Biochemist: The target is a cytochrome c from Vibrionales: MKKLTIALLVALPAFASAQSSQDIIDTRQHSFSSIENKAEQLEEVLDKDKPDWTEVVTISEELAQHSTQLRALFPEGSSENSKAKKAIWEKPEKFNQLMMEMDQGFKDLYQASKRQDISAAKNGLEQAQDTCNSCHRSYRSRW

The starting binder is a nanobody: QVQLVESGGGLVQPGRSLRLSCAASGYTVSRAYNAWYRQAPGKQRELVASILINGLTLYADSVKGRFTISRDNGKNTVYLQMNSLKPEDTAVYYCNVPFFDYWGQGTQVTVSS

Where do they meet?

Structural biologist: On a mostly helical surface. Numbering each chain sequentially, the nanobody's Y33 in CDR1 and L52 and I53 in CDR2 gather around target Q69. In CDR2, N54 also hydrogen-bonds to target T27, while L56 and L58 reach target I24. In CDR3, F99 and F100 meet target Y110. All structures and binding effects here are computed estimates, which experiments would have to confirm.

Biochemist: The first trial is R31→F/F99→Y. R31 only grazes target Q65, while F99 lies against target A64, Q65, T68, K107 and Y110. What happens?

Structural biologist: The pair is predicted to be very harmful. Y99 hydrogen-bonds to target E61 and Q65 but leaves A64, K107 and Y110. The nanobody shifts, and its Y33 loses a backbone hydrogen bond to Q65. The hydroxyl may draw the ring out of place, though F31 could share the blame.

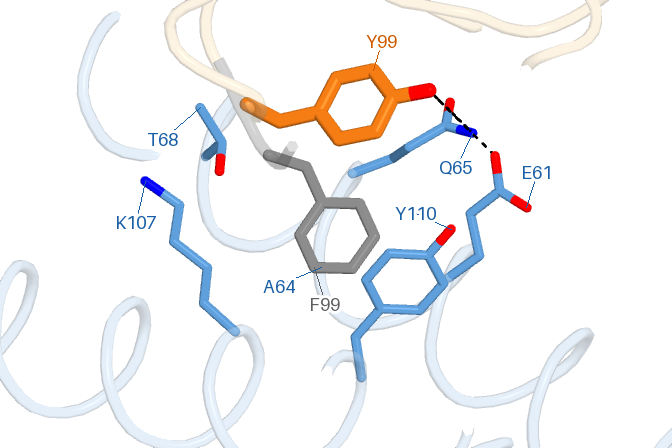
F99→Y, with the old side chain gray, the new one orange, and target residues including E61, Q65 and Y110 blue. These views use one predicted model apiece and draw its polar contacts as dashes; the text counts only contacts that most of the models share.

Biochemist: What about L58→V? The CDR2 leucine rests against target I24.

Structural biologist: That is predicted to be harmless, with no gain either. The shorter valine hardly reaches I24, so this contact probably contributes little.

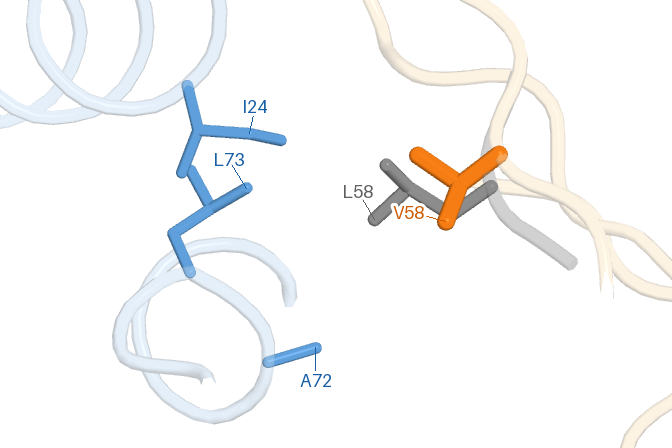
L58→V with target I24, A72 and L73.

Biochemist: P98→Q changes a CDR3 proline that just brushes target T68 and K107.

Structural biologist: The result is expected to be a weaker binder, although glutamine makes closer contact with T68. Proline restricts the backbone, so its value may lie in shaping the loop.

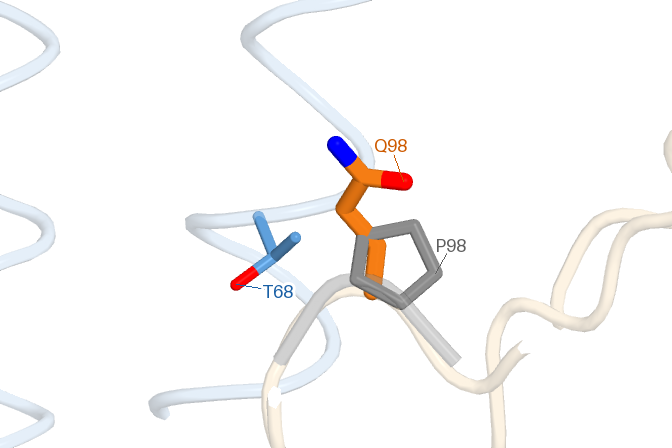
P98→Q beside target T68.

Biochemist: And F99→Q alone, replacing the ring that spans target A64, Q65, T68, K107 and Y110?

Structural biologist: It is predicted to be harmful. Glutamine keeps A64, Q65 and T68 but loses K107 and Y110. A polar amide is probably a poor cover for the lysine's hydrocarbon stem and the tyrosine's ring.

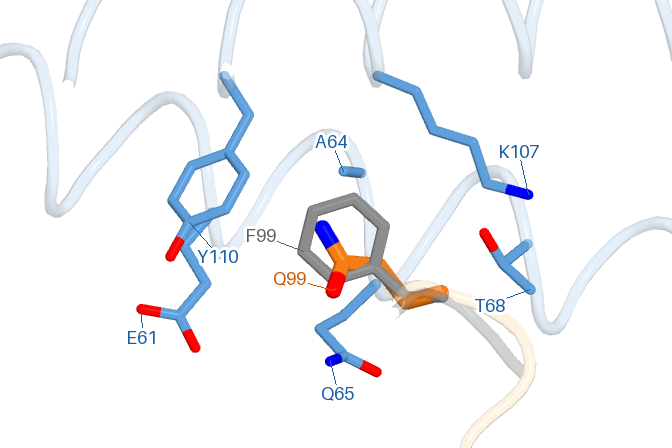
F99→Q with target A64, Q65, T68, K107 and Y110.

Biochemist: Next is Y33→S/L52→H. Y33 contacts target T68 and Q69 and has a backbone hydrogen bond to Q65. L52 touches target Q69 and L73.

Structural biologist: This is expected to be a far weaker binder, and it cannot be placed reliably on the target. Serine removes a broad ring and histidine adds polarity at a hydrophobic contact. Either could undermine the center of the interface.

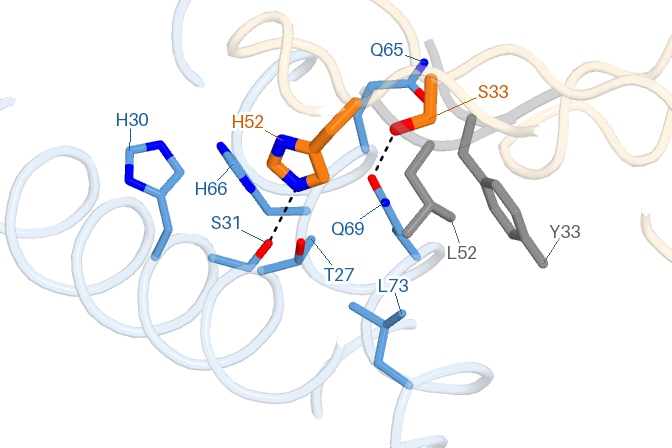
Y33→S/L52→H with target residues including Q65, Q69 and L73.

Biochemist: How does F100→Y fare? The phenylalanine leans on target Y110.

Structural biologist: The added hydroxyl is predicted to be harmless. Y100 keeps Y110 and hydrogen-bonds to target E61, with no net benefit, perhaps because both partners give up bonds to water. The starting design remains the best design so far.

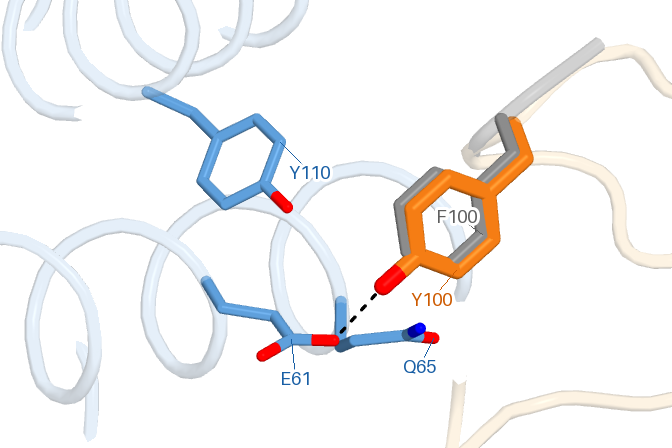
F100→Y with target E61, Q65 and Y110.

Biochemist: Now I53→D. The isoleucine nestles against target Q65, H66 and Q69, with a backbone hydrogen bond to Q69.

Structural biologist: A weaker binder is expected. Aspartate trades those contacts for a hydrogen bond to target H30, and the binder's L56 loses target D23. Polar as these target residues are, they seem to prefer a nonpolar side chain lying across them.

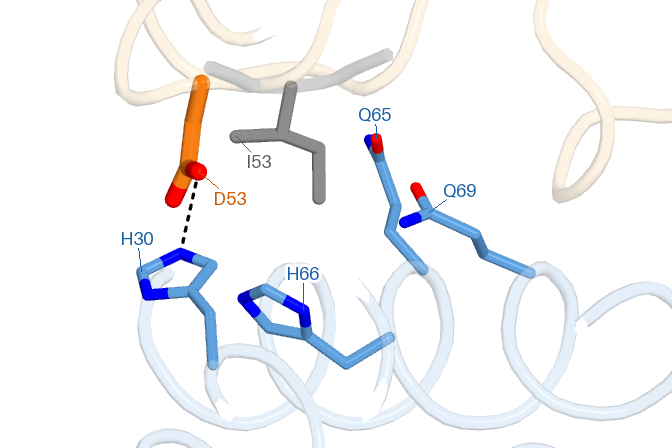
I53→D with target H30, Q65, H66 and Q69.

Biochemist: I53→L/F99→L changes both that isoleucine at target Q65, H66 and Q69 and the ring stretching from target A64 to Y110. What is the outcome?

Structural biologist: Together they are predicted to be helpful, and this becomes the best design so far. L53 keeps the isoleucine's contacts. L99 holds A64, Q65 and K107 but gives up T68 and Y110, while the binder's P98 settles against T68. The leucines may fit more comfortably, but neither can be credited separately.

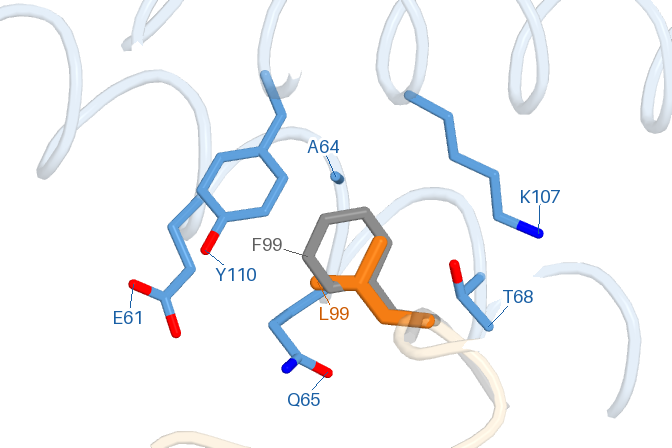
F99→L with target A64, Q65, T68, K107 and Y110.

Biochemist: On that two-leucine design comes V97→P, in CDR3. The valine has only a glancing contact with target Q65.

Structural biologist: This is expected to be a stronger binder, so P97 is carried forward. It has no consistent contact with the target, so contacts don't explain the gain. Consecutive prolines at 97 and 98 might hold the loop in a suitable shape.

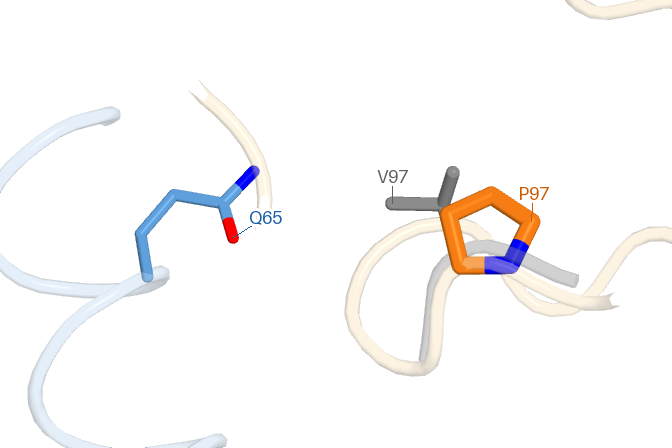
V97→P near target Q65.

Biochemist: What does A32→Q do? This CDR1 alanine scarcely reaches target Q65.

Structural biologist: It is predicted to be harmful. Q32 hydrogen-bonds to target E61 and Q65, and the binder's L99 gains target E61, Y110 and Q111. But L99 leaves K107, and the binder's L56 loses target D23 and I24. Accommodating the longer side chain seems to cost contacts elsewhere.

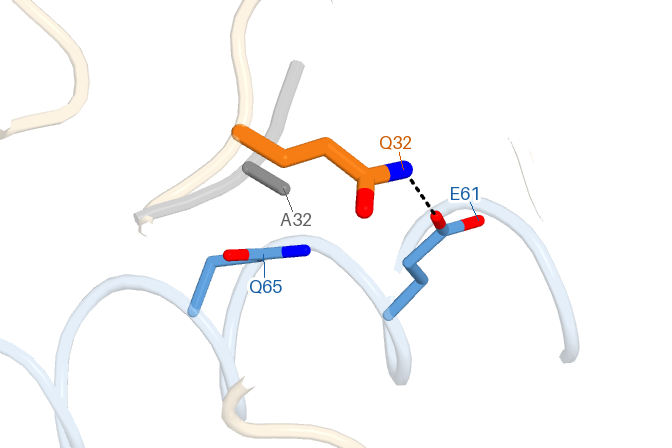
A32→Q with target E61 and Q65.

Biochemist: Then F100→L, at the ring that meets target Y110?

Structural biologist: The variant is expected to be a weaker binder. L100 finds no lasting contact, although the binder's L99 picks up Y110 and its P98 makes a backbone hydrogen bond to target K107. Since tyrosine is tolerated, position 100 probably needs the reach and flat surface of an aromatic ring.

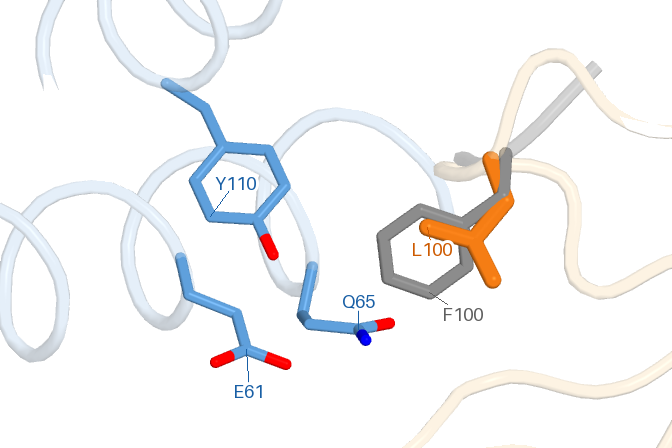
F100→L with target E61, Q65 and Y110.

Biochemist: L53→H replaces the leucine lying across target Q65, H66 and Q69.

Structural biologist: That mutation is predicted to be very harmful. Histidine hydrogen-bonds to Q69 but loses the close fit against this patch, and the binder's L99 swaps target K107 for Y110. As with aspartate, a polar bond appears to be a poor substitute for aliphatic packing.

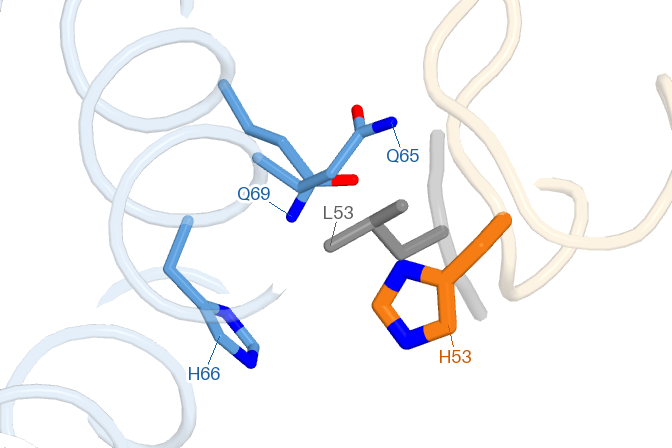
L53→H with target Q65, H66 and Q69.

Biochemist: How about Y33→R/L56→I? Y33 sits against target T68 and Q69, bonded to Q65 through the backbone, and L56 covers target D23 and I24.

Structural biologist: A much weaker binder is expected, with no dependable binding arrangement. Both trials that replace Y33 end this way, which suggests its ring anchors the interface. Each includes another mutation, however, so that remains an inference.

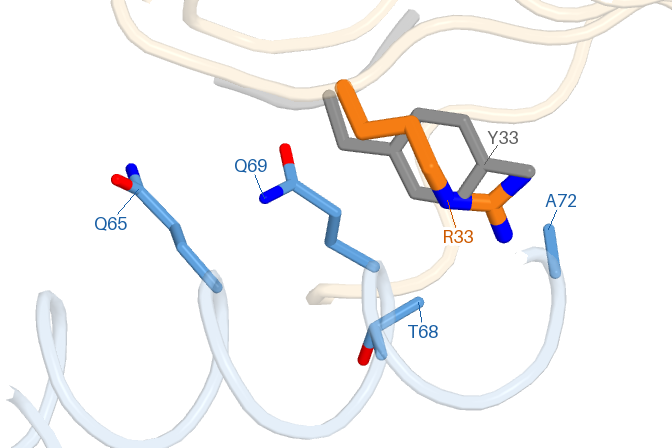
Y33→R with target Q65, T68, Q69 and A72.

Biochemist: R31→Y changes only the CDR1 arginine that skims target Q65.

Structural biologist: The swap is predicted to be harmful. Tyrosine also just skims Q65, so the contacts offer little explanation. Arginine's charge may suit the nearby acidic target residues, such as E62, which would also fit the poor result of the pair containing F31.

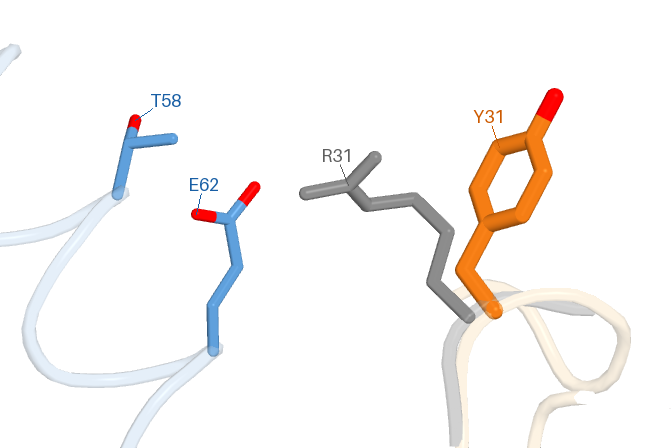
R31→Y with target T58 and E62.

Biochemist: Next, L53→F/L56→G. Those leucines cover target Q65, H66 and Q69, and target D23 and I24, respectively.

Structural biologist: This combination is expected to be a far weaker binder. F53 reaches target E62 and keeps the backbone bond to Q69 but no longer lies against it, and G56 has no stable contact. The binder's L52 also loses target L73, and its N54 loses the bond to T27. Extra bulk, a missing side chain or both may unseat CDR2.

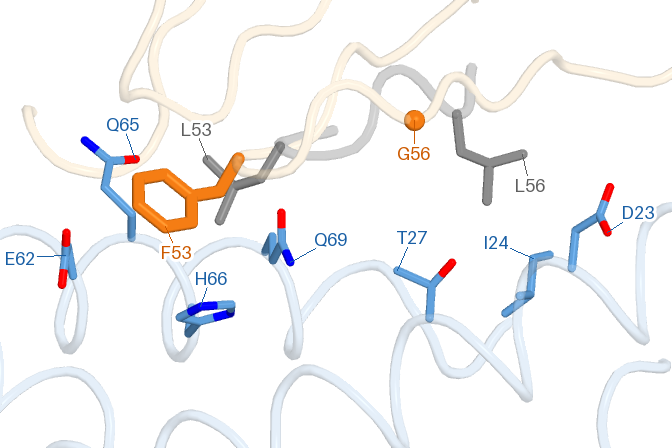
L53→F/L56→G with target D23, I24, T27, E62, Q65, H66 and Q69.

Biochemist: And A32→G/L56→R? The alanine is at the fringe of target Q65, and the leucine is on target D23 and I24.

Structural biologist: These are predicted to be very harmful, despite salt bridges from R56 to target D23 and from the binder's R31 to target E61. The binder's P98 gains contacts with Q65 and T68, but I24 is lost at position 56 and L99 leaves target A64 and K107. Exposed salt bridges may not repay lost packing, and glycine could also loosen CDR1.

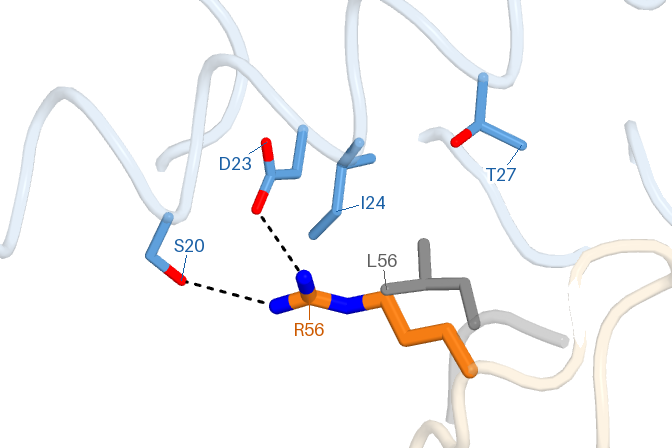
L56→R with target S20, D23, I24 and T27.

Biochemist: What comes of L52→F? The leucine touches target Q69 and L73.

Structural biologist: It is predicted to be helpful and joins L53, P97 and L99 in the best design so far. F52 keeps both contacts and adds target A72, while the binder's L56 gains target T27. The larger nonpolar ring probably fills spare room beside A72 and L73.

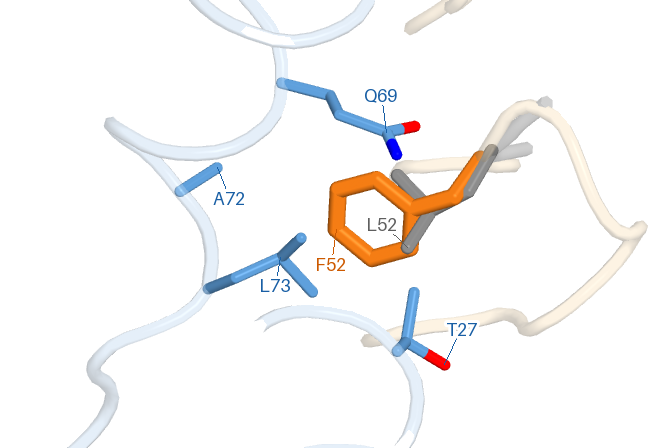
L52→F with target T27, Q69, A72 and L73.

Biochemist: On this design, how does F100→Y fare, with the phenylalanine still against target Y110?

Structural biologist: Again it is predicted to be harmless but no better, so F100 stays. Y100 hydrogen-bonds to target E61 and Q65, leaving Y110 to the binder's L99, and P98 gains target T68. Meanwhile the binder's R31 loses a salt bridge to target E62. The gains and losses seem to cancel.

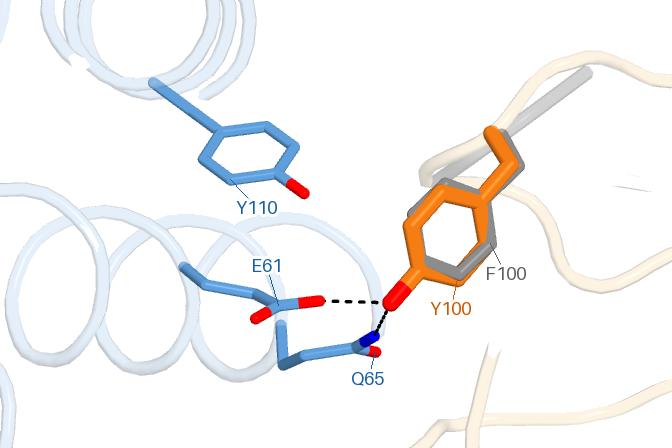
F100→Y with target E61, Q65 and Y110.

Biochemist: Which design is best overall?

Structural biologist: The one carrying L52→F/I53→L/V97→P/F99→L, expected to be a far stronger binder than the start, with a confidently modelled interface. Its sequence is: QVQLVESGGGLVQPGRSLRLSCAASGYTVSRAYNAWYRQAPGKQRELVASIFLNGLTLYADSVKGRFTISRDNGKNTVYLQMNSLKPEDTAVYYCNPPLFDYWGQGTQVTVSS

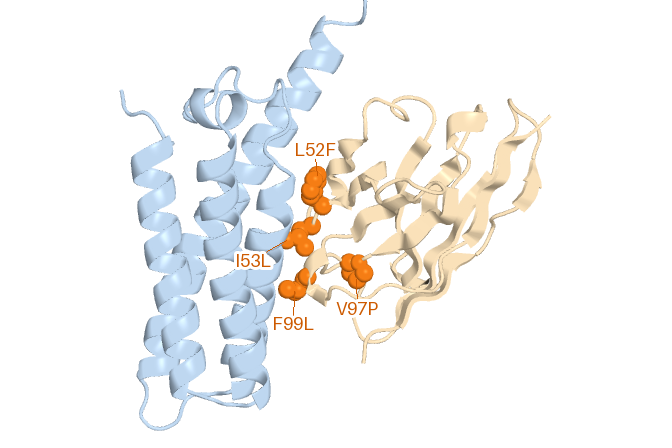
The whole final complex, with the target pale blue, the binder pale orange and the side chains that differ from the start as orange spheres.

Biochemist: So what does this target want from a binder?

Structural biologist: The predictions favor nonpolar side chains fitted against its helices. At the center, that means leucine at binder position 53 across target Q65, H66 and Q69, phenylalanine at 52 over A72 and L73, and probably tyrosine at 33 against T68 and Q69. On one flank, the binder's L56 covers target D23, I24 and T27, and N54 hydrogen-bonds to T27. On the other, the binder's L99 meets target A64, Q65 and K107, with an aromatic ring at 100 near Y110. They also favor prolines at 97 and 98, alanine at 32 and arginine at 31, near target E62, while 58 tolerates valine.

They disfavor polar replacements at 53 and 99 and losing the ring at 100. Every trial that replaces Y33 or L56 fares badly, though always alongside another mutation. Above all, avoid trading snug packing for a new hydrogen bond or salt bridge, since no such trade here improves predicted binding.